The target was the SCP2 sterol-binding domain-containing protein from Actinomycetota.

Target sequence: MAVKFLSPEWLSEVTTALENHQGFQDAAREMELAIQFNVLDSPLGDTGYHLMITPQAITIALGIREDLDMTISQSYETAAAIMKGSLNVQSAFITGKIKVSGNLAKLMVHRNGIEQWLAAVSDIDVEY

Starting binder sequence: PTEEERAQLMMLVAAAAWTILDAKNEEELLEGLDLVDERIERERMSPYLRRRFKEVRADAIEVYRAKKRGESFDAEAFLRRYEQ

The predicted pose of the binder on its target:
Amino acid sequence: MAVKFLSPEWLSEVTTALENHQGFQDAAREMELAIQFNVLDSPLGDTGYHLMITPQAITIALGIREDLDMTISQSYETAAAIMKGSLNVQSAFITGKIKVSGNLAKLMVHRNGIEQWLAAVSDIDVEY
Amino acid sequence: PTEEERAQLMMLVAAAAWTILDAKNEEELLEGLDLVDERIERERMSPYLRRRFKEVRADAIEVYRAKKRGESFDAEAFLRRYEQ
Repeated sequence: MAVKFLSPEWLSEVTTALENHQGFQDAAREMELAIQFNVLDSPLGDTGYHLMITPQAITIALGIREDLDMTISQSYETAAAIMKGSLNVQSAFITGKIKVSGNLAKLMVHRNGIEQWLAAVSDIDVEY
Repeated sequence: PTEEERAQLMMLVAAAAWTILDAKNEEELLEGLDLVDERIERERMSPYLRRRFKEVRADAIEVYRAKKRGESFDAEAFLRRYEQ
């Protein structure tokens, strides 16, 4: 039943988790944020996905886009640790384990929504 | 300063802002700011960035103390102080 991290099956489970998570849905009503996540050195090579949140719609898709609010780049190990809850996102940002380029003000404004996203996906059974 | 240095400065300022937002007390604020200083040394960031972060650190402490006294903290405004 475990889905591989960053697979189409994982993406499907994330979509369902977000739809069913009240904390995330509540946060999303006040959000306008588009993030590219780049994950380096994964078993599948360098890969990425993007999350686009507005009050009207939440979209997540595999692939690379460059015209979004920000890009968050991290190693596979860092991404997995954050998803497992063993590495705090704030600590990762402060220490440079994640690199962020783009609209840093939106990162600060929507940090709670990002934390709700992580909470929503925390119960997915994921193979790393 | 170079375009890369300006971008790096904004990341350091954002790290300070996030620390101001989440620190429960001044001790936690200083610990977070120390982590940024440690990152600056670990990554051997330029003299410009080292100098500018000293200013950011002092500003962050003053802003945090104001926040604890009941003043609102506007993270966007804090970031804009350091945009050219």

All structures and outcomes described here were computed, and none was tested in the laboratory.

## Variant 1: A15M

A15M lengthened Ala15, which lay in the binder's first helix against the target's Phe93 and Ile94. When this mutation was made, predicted binding was comparable to that of the starting design, which was retained. Met15 met the same two residues. Elsewhere, the binder's Ala17, Thr19 and Val36 gained contacts with the target's Met108, Gln90 and Ile94, respectively, while binder Leu35 left target Ile94 and binder Arg39 left target Gly96. These gains and losses may have cancelled out.

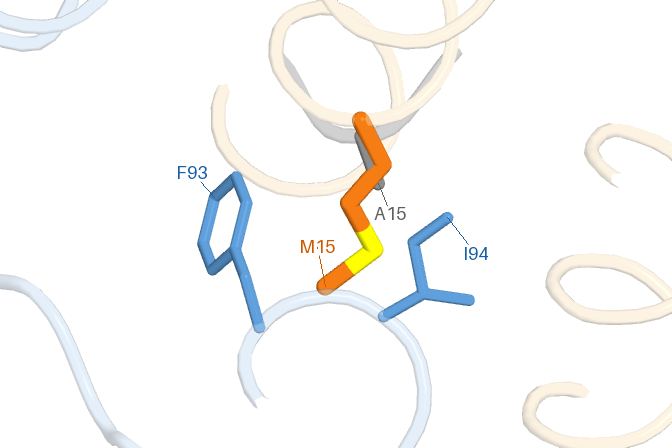
A15M is shown beside the target's Phe93 and Ile94, with the old side chain in gray, the new one in orange and target residues in blue. Throughout, dashed lines are the polar contacts of just the one model drawn; the description keeps to bonds found in a majority of the models.

## Variant 2: A14G

A14G removed the methyl group of Ala14, a first-helix residue resting on the target's Phe93 and Leu104. The modelled interaction was essentially unaffected, and the starting design remained the best so far. Gly14 only grazed the target's Phe93 and Met108. The binder also lost the hydrogen bond from its Arg39 to the backbone of target Phe93, and the contact of its Ala75 with target Met108, suggesting that neither was essential.

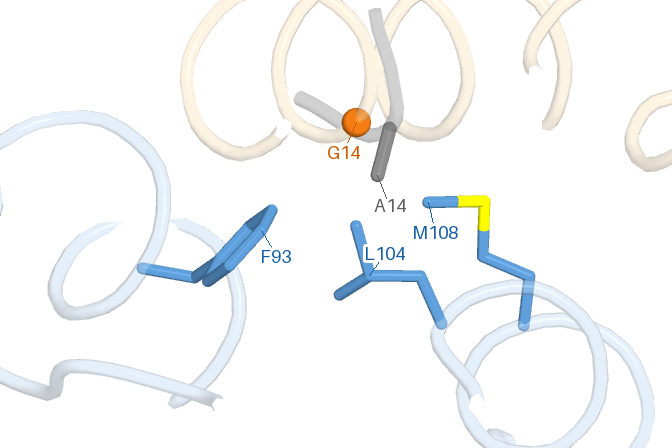
A14G is shown with the target's Phe93, Leu104 and Met108.

## Variant 3: L35A

L35A shortened Leu35, which contacted the target's Ile94 from the binder's second helix. The variant was predicted to bind about as well as the starting design and was not adopted. Ala35 scarcely reached that isoleucine, so the leucine's contact had probably contributed little.

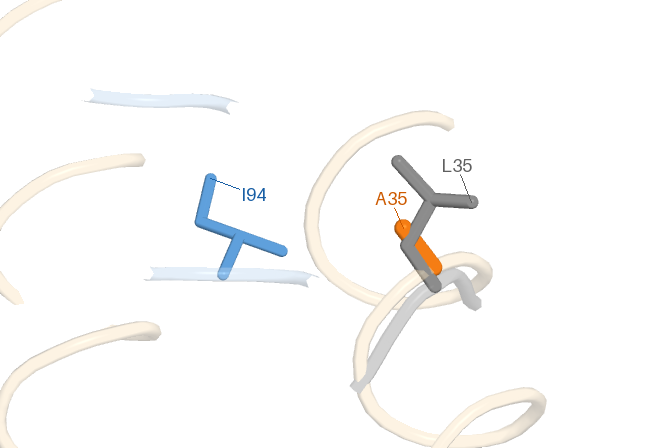
L35A is shown with the target's Ile94.

## Variant 4: G32Q

G32Q added a side chain at Gly32, a second-helix position in marginal contact with the target's Ile94. With G32Q in place, the binder was predicted to outbind the starting design, and it became the best design so far. Gln32 settled against target Ile94, while the binder's Leu35 lost that contact. Glutamine may have covered the isoleucine with its methylene groups while leaving its amide exposed to water, and it also favors a helix more than glycine does.

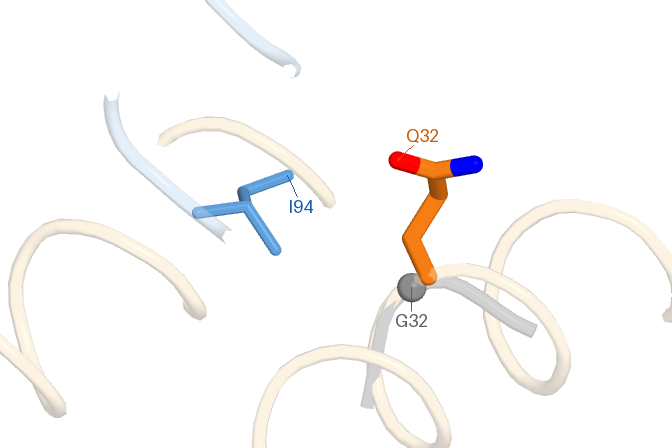
G32Q is shown with the target's Ile94.

## Variant 5: A14Q, D22F and E43D

This variant combined A14Q and D22F in the first helix with E43D in the second. Ala14 had rested on the target's Phe93 and Leu104, Asp22 had formed a salt bridge with target Arg111 near the like-charged Glu115, and Glu43 had brushed target Thr95 and Gly96. Overall, predicted binding moved sharply downward, and the mutations were discarded.

The binder could not be placed reliably on the target, so no new contacts could be assigned. Crowding at position 14 and removal of the salt bridge were both plausible causes, but no single mutation could be blamed.

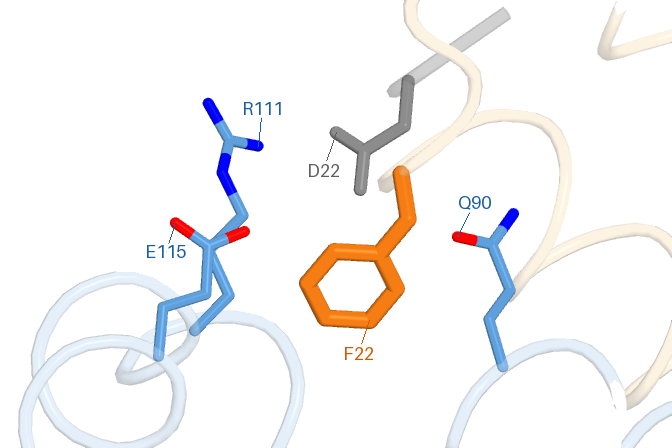
D22F is shown with the target's Gln90, Arg111 and Glu115.

## Variant 6: R39M

R39M replaced Arg39 in the second helix. This arginine had hydrogen-bonded to the backbone of the target's Phe93 and lain across its Thr95 and Gly96, near the positive charge of its Lys99. When R39M was made, expected binding was far poorer than for the best design so far, and the arginine was kept.

Met39 held only target Thr95. New contacts from binder Met11 to target Phe93 and Val100, and from binder Thr19 to target Ile94, did not compensate. Arginine's long, polar-tipped side chain probably suited this end of a target helix better, although the hydrogen bond alone was an unlikely explanation because A14G had lost it without penalty.

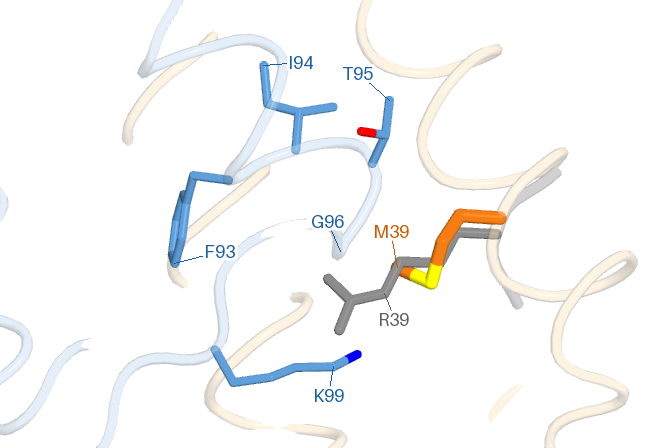
R39M is shown with the target's Phe93, Ile94, Thr95, Gly96 and Lys99.

## Variant 7: A14G, A15S and T19I

A14G, A15S and T19I were made together in the first helix. Ala14 had contacted the target's Phe93 and Leu104, Ala15 had contacted its Phe93 and Ile94, and Thr19 had only skimmed its Gln90 and Ile94. The predicted interaction benefited, and all three mutations joined G32Q in the best design so far.

Gly14 made little contact, Ser15 kept the alanine's partners, and Ile19 lay against target Ile94. The binder's Met11 gained target Phe93 and Val100, while its Gln32 loosened from target Ile94 and its Arg39 lost the backbone hydrogen bond. Pairing two isoleucines was a plausible source of the gain, as A14G alone had been neutral in the starting design, but neither A15S nor T19I was tried separately.

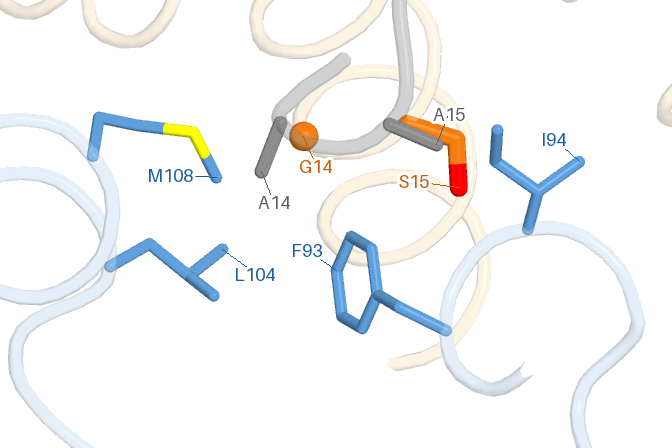
A15S and A14G are shown with the target's Phe93, Ile94, Leu104 and Met108.

## Variant 8: L21F

L21F introduced a ring at Leu21, which sat in the first helix against the target's Met108 and Arg111. With L21F in place, the binder was predicted to underperform the best design so far, and the mutation was dropped. Phe21 retained target Arg111 but not Met108, and the binder's Trp18 lost contact with target Leu107. The rigid ring probably fitted less well and disturbed the nearby tryptophan.

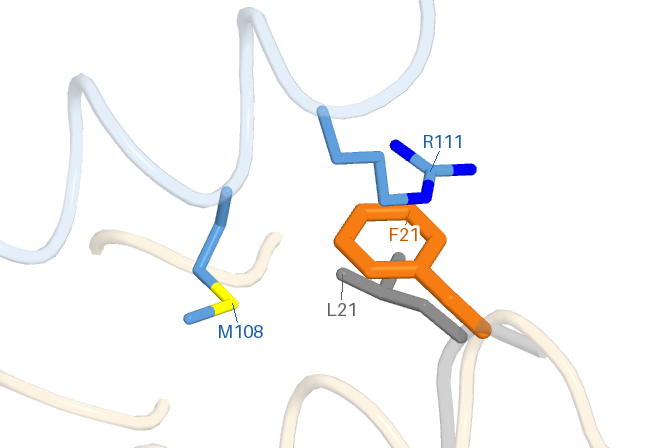
L21F is shown with the target's Met108 and Arg111.

## Variant 9: Q32E

Q32E placed a negative charge at Gln32, by then only lightly touching the target's Ile94. This variant was computed to bind about the same as the best design so far, so glutamine stayed. Glu32 made only glancing contact with target Gln90 and Ile94, and was probably too peripheral for its charge to matter.

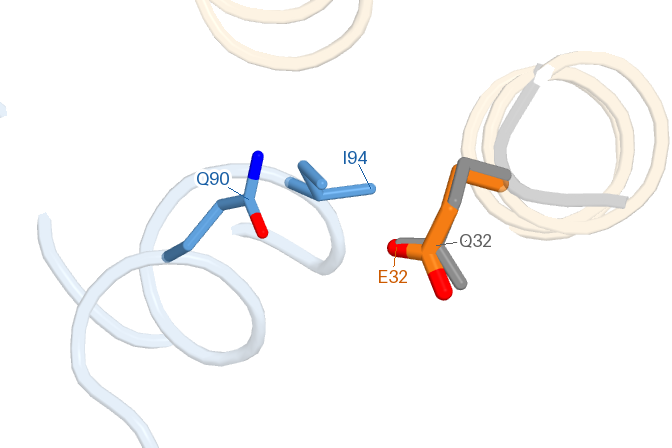
Q32E is shown with the target's Gln90 and Ile94.

## Variant 10: R42I

R42I replaced Arg42, which reached from the second helix to hydrogen-bond with the backbone of the target's Thr95. The direction of predicted binding was steeply downward, and Arg42 was retained. Ile42 had no stable contact with the target, presumably because its side chain was too short to span the gap and could not donate a hydrogen bond.

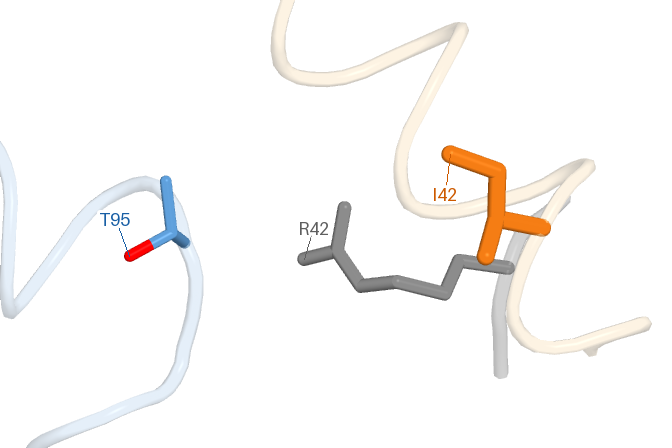
R42I is shown with the target's Thr95.

## Variant 11: M11F

M11F altered Met11, a first-helix residue lying against the target's Phe93 and Val100. When this mutation was made, modelled binding was much poorer than for the best design so far, and it was not carried forward. Phe11 kept target Val100 but exchanged Phe93 for Leu104. The bulky ring may have been unable to follow the path of the flexible methionine, suggesting that hydrophobicity alone was insufficient here.

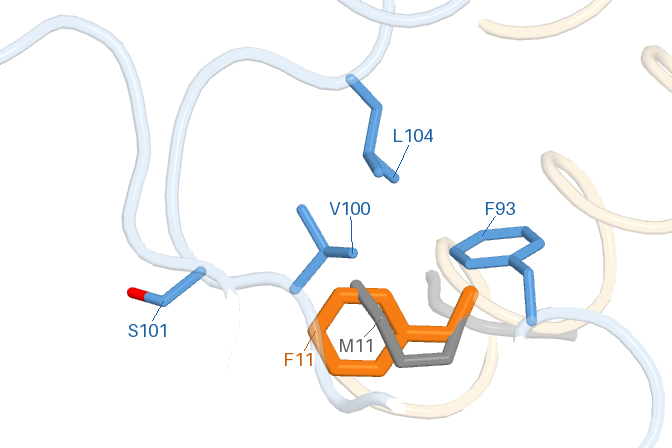
M11F is shown with the target's Phe93, Val100, Ser101 and Leu104.

## Variant 12: I19K, Q32I and E76A

I19K, Q32I and E76A changed the binder's first, second and fourth helices, respectively. Ile19 had rested on the target's Ile94, Gln32 had grazed it, and Glu76 had contacted target Ala105. The predicted interaction suffered heavily, and none of the mutations was kept.

Lys19 only brushed target Gln90 and Ala76 hardly reached target Ala105, although Ile32 now covered target Ile94. The binder's Trp18 lost its backbone hydrogen bond with target Gln90 and its contact with Leu107. Binder Arg39 left target Gly96 and gained a hydrogen bond to the Ile94 backbone. A charge beside a hydrophobic patch could have unsettled the interface, but the three effects were not separable.

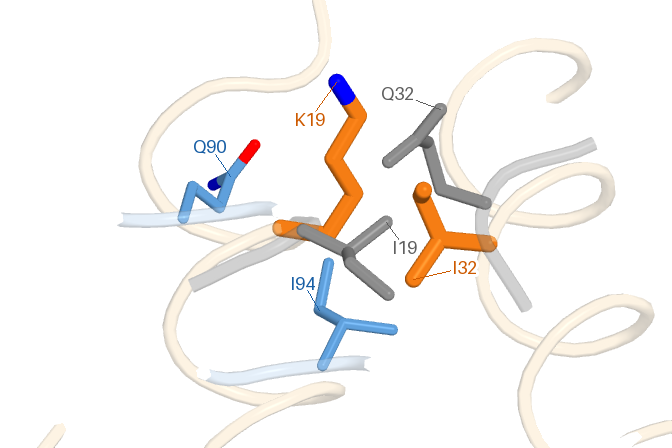
I19K and Q32I are shown with the target's Gln90 and Ile94.

## Variant 13: I19R

I19R changed only Ile19, the first-helix partner of the target's Ile94. The variant was predicted to bind far worse than the best design so far and was set aside. No dependable bound arrangement emerged, so contacts could not explain the result. Together with the variant containing I19K, it suggested that a long, positively charged side chain was a poor match for this nonpolar spot.

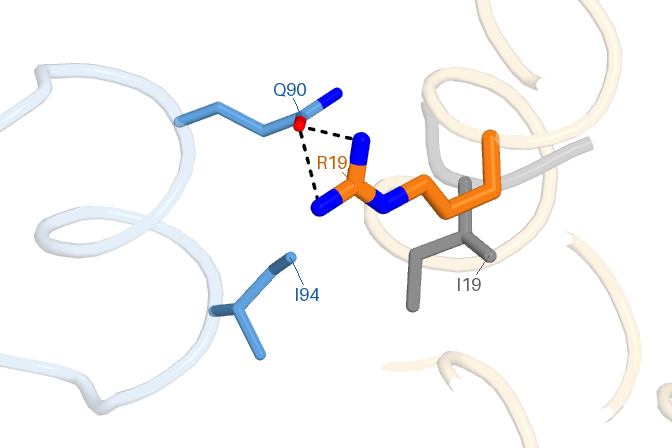
I19R is shown with the target's Gln90 and Ile94.

## Variant 14: L79Y

L79Y enlarged Leu79, which lay in the fourth helix against the target's Leu104 and Ala105. With L79Y in place, predicted binding fell far short of the best design so far, and leucine was kept. Tyr79 touched only target Leu104, and the binder's Leu21 lost target Met108. The larger, polar-tipped ring probably fitted poorly against this target helix and loosened neighboring contacts.

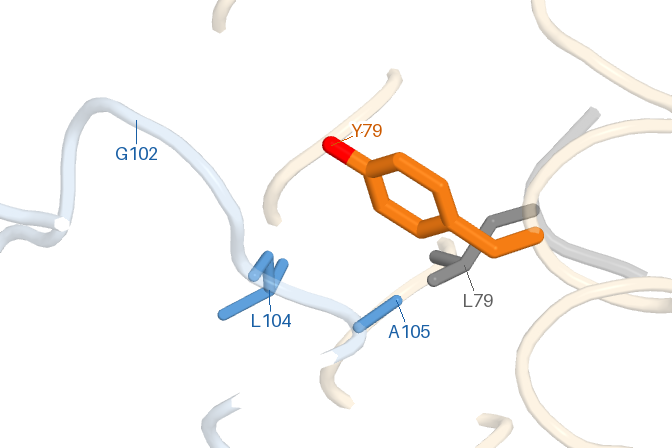
L79Y is shown with the target's Gly102, Leu104 and Ala105.

## Variant 15: E76K

E76K reversed the charge of Glu76, a fourth-helix residue touching the target's Ala105. Predicted binding showed no clear move in either direction, and the best design so far was unchanged. Lys76 made the same contact, which probably relied on the methylene groups common to both side chains.

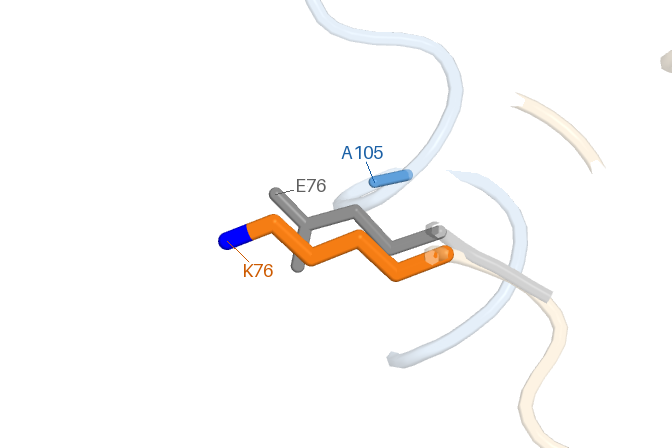
E76K is shown with the target's Ala105.

## Variant 16: M11N

M11N put a shorter, polar side chain in place of Met11, which had contacted the target's Phe93 and Val100. The modelled interaction benefited, and this variant became the best design so far. Asn11 stayed against target Phe93 and hydrogen-bonded to the backbone of Val100 in a target strand, while the binder's Met10 gained contact with target Leu104. The compact amide probably satisfied an available backbone group, as neither methionine nor phenylalanine had done.

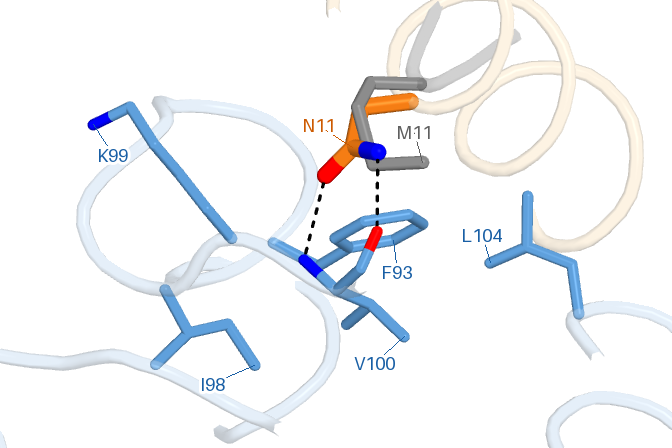
M11N is shown with the target's Phe93, Ile98, Lys99, Val100 and Leu104.

## Final design

The best design overall carried M11N, A14G, A15S, T19I and G32Q. It had a confidently modelled interface and was predicted to bind far better than the starting design.

Final binder sequence: PTEEERAQLMNLVGSAAWIILDAKNEEELLEQLDLVDERIERERMSPYLRRRFKEVRADAIEVYRAKKRGESFDAEAFLRRYEQ

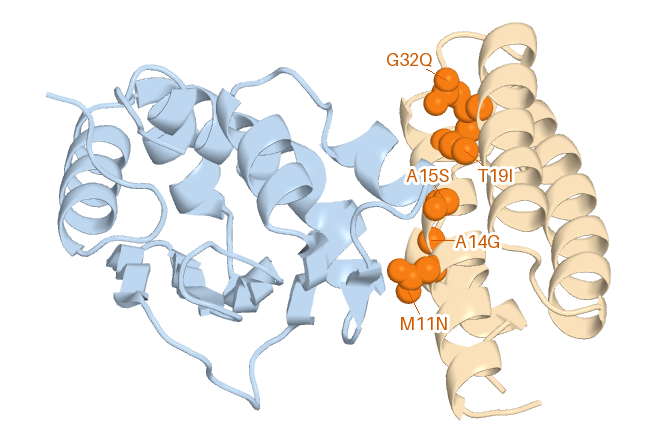
The final complex is shown with the target in pale blue, the binder in pale orange and side chains that differ from the start as orange spheres.

## What the predictions favored

The predictions favored closely fitting hydrophobic side chains over the target's Phe93, Ile94, Leu104 and Met108. The binder's Trp18 lay at the center, touching target Val89, Gln90, Phe93, Leu107, Met108 and Arg111, although it was never mutated. Around it, the preferred binder residues were aliphatic: isoleucine at 19 and leucine at 21 and 79. Small residues served at 14 and 15, with methionine also tolerated at 15.

Where the binder faced target backbone, polar side chains were favored: asparagine at 11 for target Val100, and arginine at 39 and 42 around target Thr95. Binder Asp22 kept its salt bridge with target Arg111 but was never changed alone. Glutamine was preferred to glycine at binder position 32, while charge changes at 32 and 76 and shortening at 35 made little difference.

The predictions argued against aromatic rings at binder positions 11, 21 and 79, long positively charged side chains at 19, and nonpolar replacements for the arginines at 39 and 42.